# Side-chain swaps in a nanobody against a bacterial cupin

The target was a bacterial cupin with the sequence: MENFCKLADAMQFGAEKMKKTGLFETERLFCDVYCFEPGQSQSPHTHEGSDKIYFVVQGKGRFQIGDEGRELGEQEIAIAPSGQRHGVTNPGPERLVLLVFMAPKPSH

The starting nanobody was: QVQLQESGGGLVQAGGSLRLSCAASGSNIGIDHATWYRQAPGKQREWVATMFSDDSKYYASSVEGRFTLSRDNAKNTVYLQMNSLKPEDTAVYYCNLHINGVEYWGQGTQVTVSS

All structures and changes in binding described here were predicted by computation, and none was observed in an experiment.

## T50→L + F52→N

The first mutant combined T50→L + F52→N in the binder's CDR2 and was expected to reduce affinity sharply. F52 had lain against target R62, T89 and P91, while T50 only grazed target G39 and P91. The mutant could not be placed reliably. Losing the aromatic ring was a plausible cause, though the swaps were not separated. The starting design remained the reference, meaning the best design so far, on which each new mutant was built.

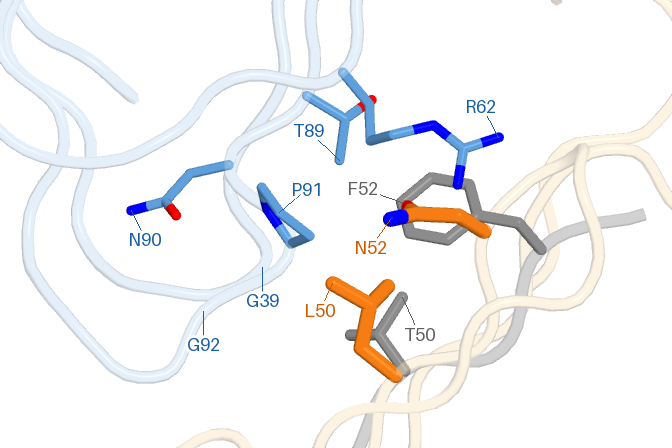
T50→L + F52→N overlaid on the reference pose near target G39, R62, T89 and P91, with old side chains gray, new ones orange and target residues blue. These views use one predicted model apiece and draw its polar contacts as dashes; some don't hold up in repeat predictions, and the text doesn't count them.

## Y59→R

Y59→R, in CDR2, left predicted affinity essentially unchanged and was not kept. Both side chains merely brushed target P93, suggesting a peripheral position. Elsewhere, binder H33 replaced binder H98 as the hydrogen-bond partner of target S41.

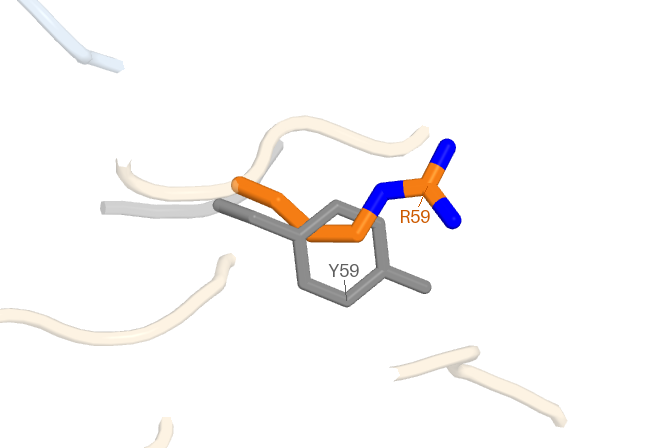
Y59→R, with no target residue near enough to draw.

## T50→L

On its own, T50→L was expected to enhance affinity. Where threonine had skimmed target G39 and P91, leucine settled against P91. Its longer, nonpolar side chain probably suited the hydrocarbon face of the proline ring. This mutant became the reference, and it pointed to F52→N as the damaging swap in the first pair.

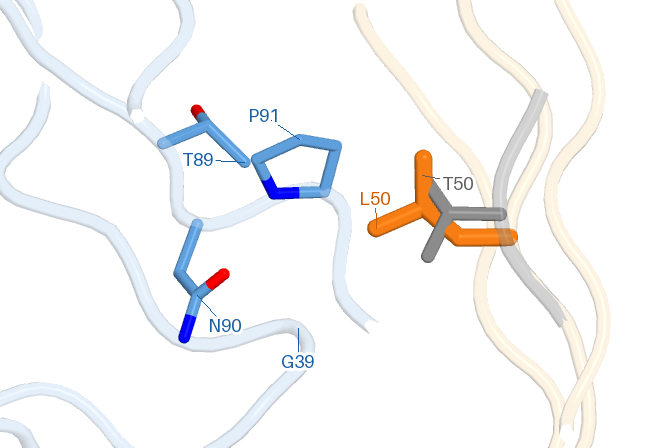
T50→L beside target G39, T89, N90 and P91.

## L50→F + Y58→W

A large drop in affinity was predicted for the CDR2 pair L50→F + Y58→W, which was discarded. Both original residues had rested on target P91, and Y58 had also hydrogen-bonded to target E71. No dependable binding arrangement emerged. Two bulkier side chains may have crowded the proline, but neither could be blamed individually.

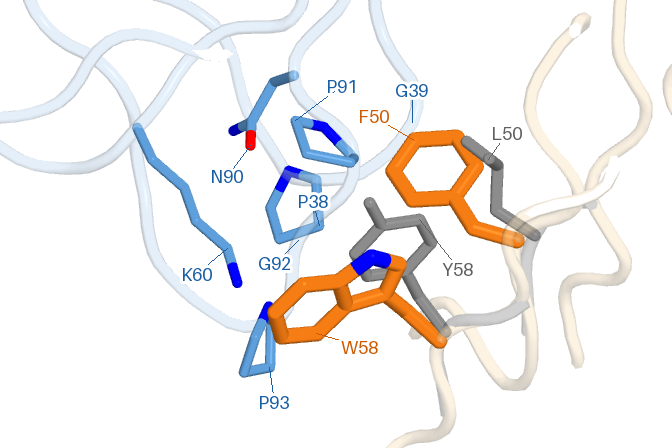
L50→F + Y58→W overlaid on the reference pose near target G39, K60, P91 and P93.

## D54→Y

The CDR2 swap D54→Y was expected to reduce affinity greatly. Aspartate had formed a salt bridge with target R62, which a neutral tyrosine cannot do. The mutant's placement was uncertain, but the missing charge offered a likely explanation. D54 stayed.

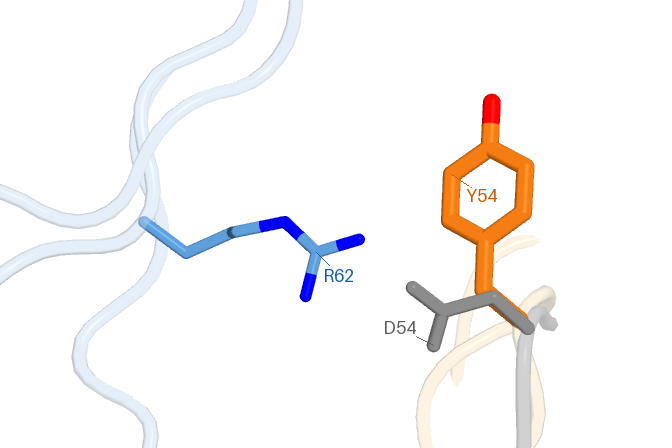
D54→Y overlaid on the reference pose beside target R62.

## T35→N + Y58→S

Together, T35→N in CDR1 and Y58→S in CDR2 were expected to enhance affinity. T35 had made no lasting contact, whereas asparagine reached target G39 and hydrogen-bonded to its backbone. Serine gave up tyrosine's bond to target E71 and its packing against target P91, bonding to the P91 backbone instead. Binder S56 also picked up a hydrogen bond to target R62. These new polar contacts may have explained the gain, which belonged to the pair as a whole. Both swaps entered the reference.

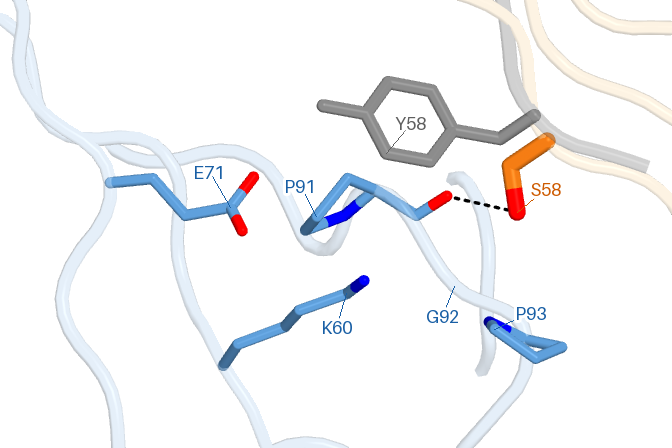
Y58→S near target K60, E71, P91, G92 and P93.

## N35→Q

Lengthening the CDR1 amide with N35→Q enhanced predicted affinity, and the mutant became the reference. Like asparagine, glutamine lay against target G39 and hydrogen-bonded to its backbone, so the contacts did not explain the difference. The extra methylene may have allowed a more comfortable geometry.

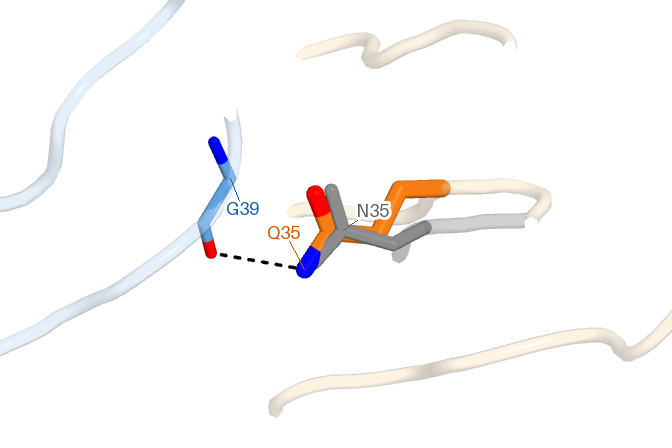
N35→Q beside target G39.

## G101→S

In CDR3, G101→S was expected to make little difference to affinity. Glycine had been in faint contact with target S43, while serine met target P44 and hydrogen-bonded to target R85. Added contacts thus brought no clear benefit, perhaps because an exposed hydrogen bond largely replaces one with water. The reference kept glycine.

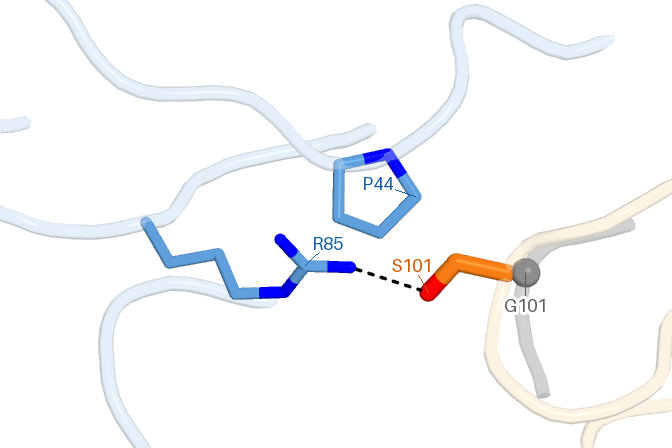
G101→S beside target P44 and R85.

## H33→T + H98→Q

Replacing two histidines, with H33→T in CDR1 and H98→Q in CDR3, was expected to reduce affinity severely. H33 had leaned on target T89, whereas H98 had only marginal contact with target S41. The mutant had no trustworthy pose, leaving each swap's share unresolved. Both histidines were retained.

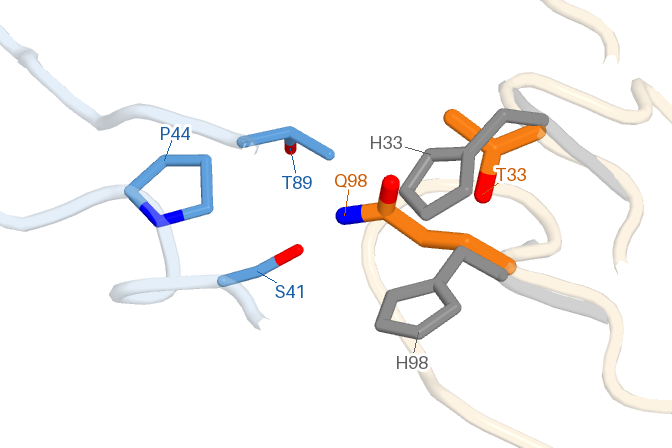
H33→T + H98→Q overlaid on the reference pose near target S41, P44 and T89.

## D54→N

Predicted affinity fell steeply with D54→N, and the swap was dropped. No convincing complex was obtained. Asparagine is nearly the same size as aspartate but neutral, so this result, like that for tyrosine, suggested that the charge pairing with target R62 was what mattered.

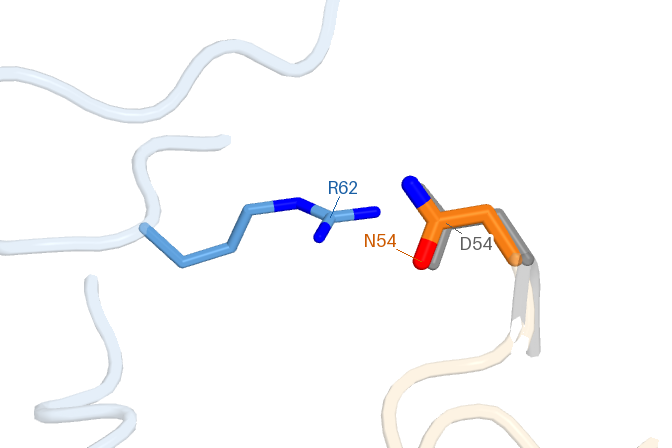
D54→N overlaid on the reference pose beside target R62.

## F52→A

F52→A was expected to reduce affinity by a wide margin and was not adopted. The mutant could not be positioned with confidence. A lone methyl group presumably could not cover the surface that phenylalanine had spanned across target R62, T89 and P91.

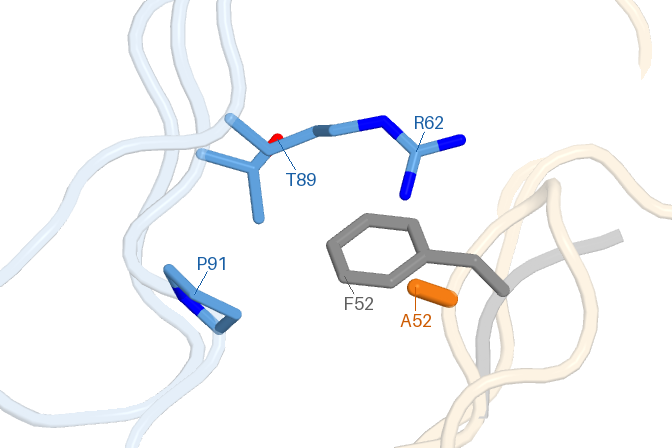
F52→A overlaid on the reference pose near target R62, T89 and P91.

## L50→I + F52→D

For L50→I + F52→D, the prediction was much weaker binding, so the reference stood. No reliable pose was found. Isoleucine moved the side-chain branch next to target P91, and aspartate put a charge where a nonpolar ring had been. Either could have disturbed packing, and having target R62 nearby evidently did not rescue the pair.

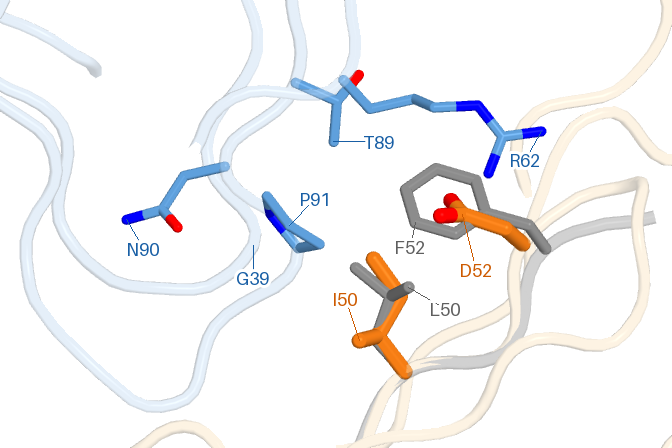
L50→I + F52→D overlaid on the reference pose near target G39, R62, T89 and P91.

## L50→D + F52→I

The combination L50→D + F52→I was expected to reduce affinity heavily and was set aside. Its binding mode was unresolved. Burying a carboxylate against target P91 would probably be costly, and isoleucine lacks the flat face that F52 had offered to target R62, T89 and P91.

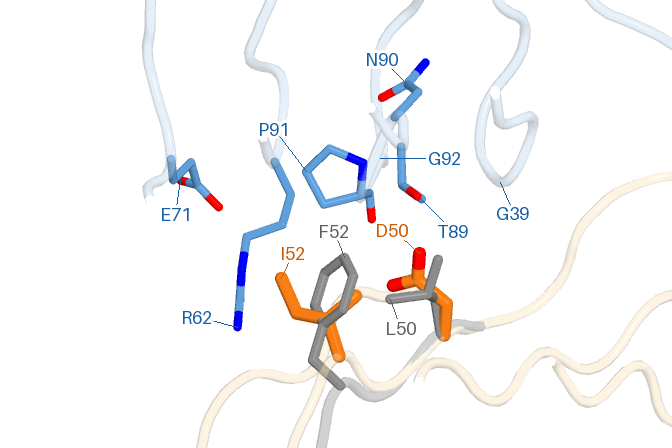
L50→D + F52→I overlaid on the reference pose near target G39, R62, E71, T89 and P91.

## F52→Y + D54→Q

With F52→Y + D54→Q, expected affinity was greatly reduced. Tyrosine still lay against target R62 but lost phenylalanine's contacts with T89 and P91. Glutamine made no persistent contact in place of the salt bridge. Both losses may have contributed, and neither swap was kept.

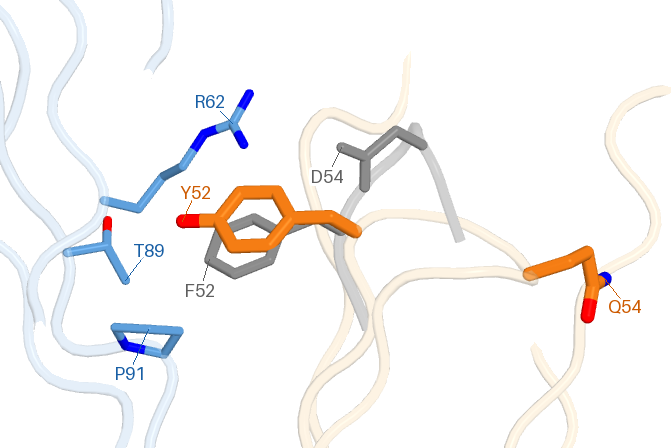
F52→Y + D54→Q near target R62, T89 and P91.

## H33→N

The single CDR1 swap H33→N was expected to reduce affinity strongly. Histidine had sat against target T89, which asparagine scarcely reached. A small amide apparently could not replace the ring's packing surface, and H33 remained.

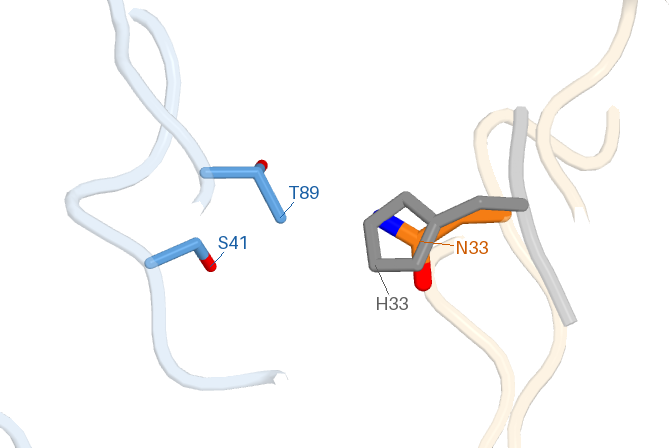
H33→N beside target S41 and T89.

## F52→L

F52→L brought a large predicted loss of affinity and was rejected. Leucine made only glancing contact with target R62 and P91, and none with T89. Hydrophobicity alone therefore seemed insufficient without phenylalanine's reach and shape.

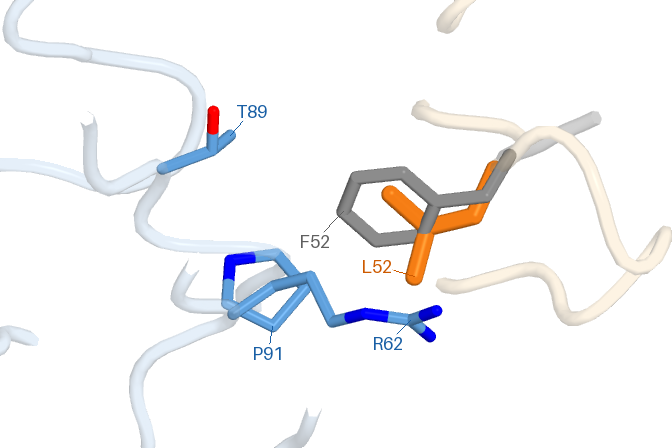
F52→L near target R62, T89 and P91.

## F52→W

Enlarging the ring with F52→W was expected to reduce affinity drastically. The mutant gave no credible pose, possibly because the indole was too big for the space among target R62, T89 and P91. Aromatic character was apparently not enough either, and the reference kept F52.

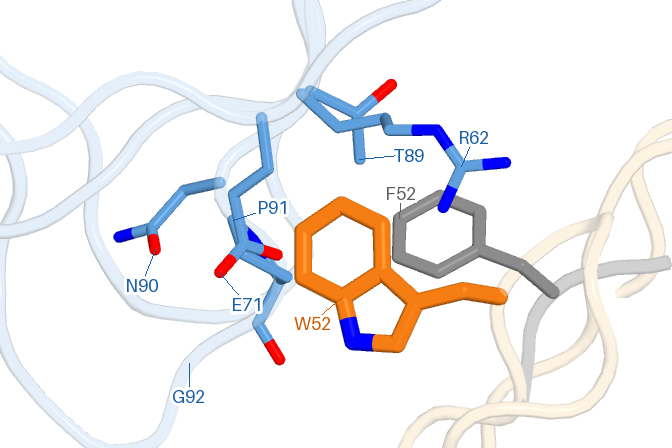
F52→W overlaid on the reference pose near target R62, E71, T89 and P91.

## S58→Y

Restoring the original CDR2 residue with S58→Y was expected to leave affinity about level. Tyrosine traded serine's bond to the target P91 backbone for packing against target K60 and P91 and a hydrogen bond to E71. The two sets of contacts seemed comparable in value. This hinted that position 35 had driven the earlier paired gain, although T35→N was never tested alone. Serine stayed.

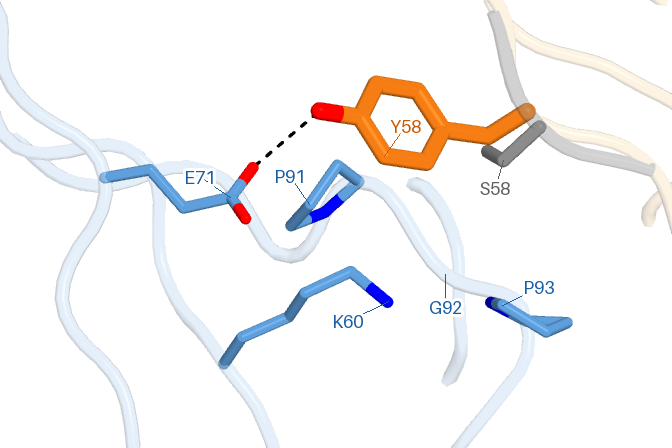
S58→Y near target K60, E71, P91, G92 and P93.

## Q35→S + S56→E

Pairing Q35→S in CDR1 with S56→E in CDR2 was expected to reduce affinity sharply, and neither was carried forward. Serine lost glutamine's hold on target G39, while glutamate, like S56 before it, hardly engaged target R62 despite its complementary charge. In the binder's framework, Y37 gained a hydrogen bond to the G39 backbone and W47 lost contact with target G92. Insufficient reach at position 35 would fit the earlier results, but harm from E56 could not be excluded.

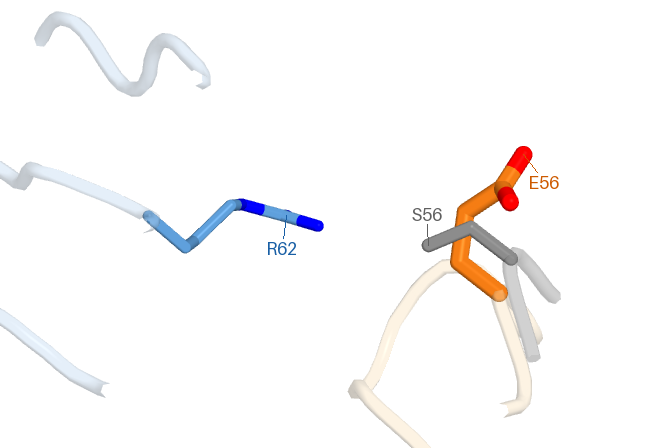
S56→E beside target R62.

## The final design: T35→Q + T50→L + Y58→S

The best design overall was the reference established by N35→Q: QVQLQESGGGLVQAGGSLRLSCAASGSNIGIDHAQWYRQAPGKQREWVALMFSDDSKSYASSVEGRFTLSRDNAKNTVYLQMNSLKPEDTAVYYCNLHINGVEYWGQGTQVTVSS

Its three differences from the start were expected to enhance affinity greatly, although the modelled interface carried only moderate confidence.

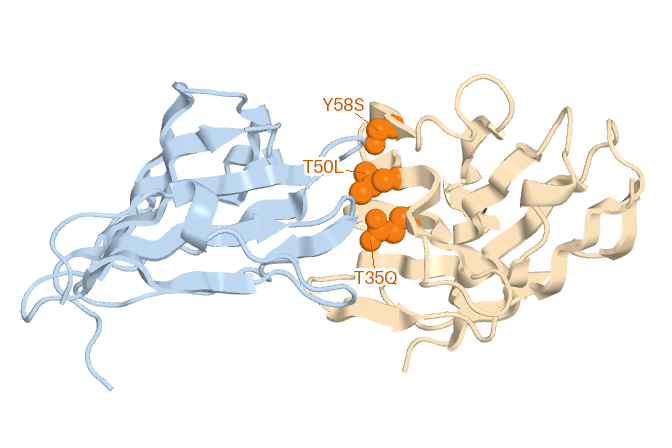
The final complex, with the target pale blue, the binder pale orange and the side chains of Q35, L50 and S58 as orange spheres.

## What this target wants from a binder

The predictions favored a closely fitted CDR2 over target R62, T89 and P91. That meant phenylalanine at binder position 52 to span all three, negatively charged aspartate at 54 to pair with R62, and nonpolar leucine at 50 against P91.

Around this core, they favored an amide at binder position 35, preferably glutamine, to reach the target G39 backbone, and histidine at 33 against target T89. Framework W47 covered target P38, G92 and P93 but was never varied. Binder position 58 accepted serine or tyrosine, and the swaps at 59 and 101 made little difference.

The predictions argued against neutralizing D54, shrinking H33, or making F52 either smaller or larger. Phenylalanine, isoleucine or aspartate at 50 and serine at 35 also warranted caution, though each was tested only alongside another swap. Overall, predicted affinity rose when loosely engaged positions reached the target while the existing core stayed intact.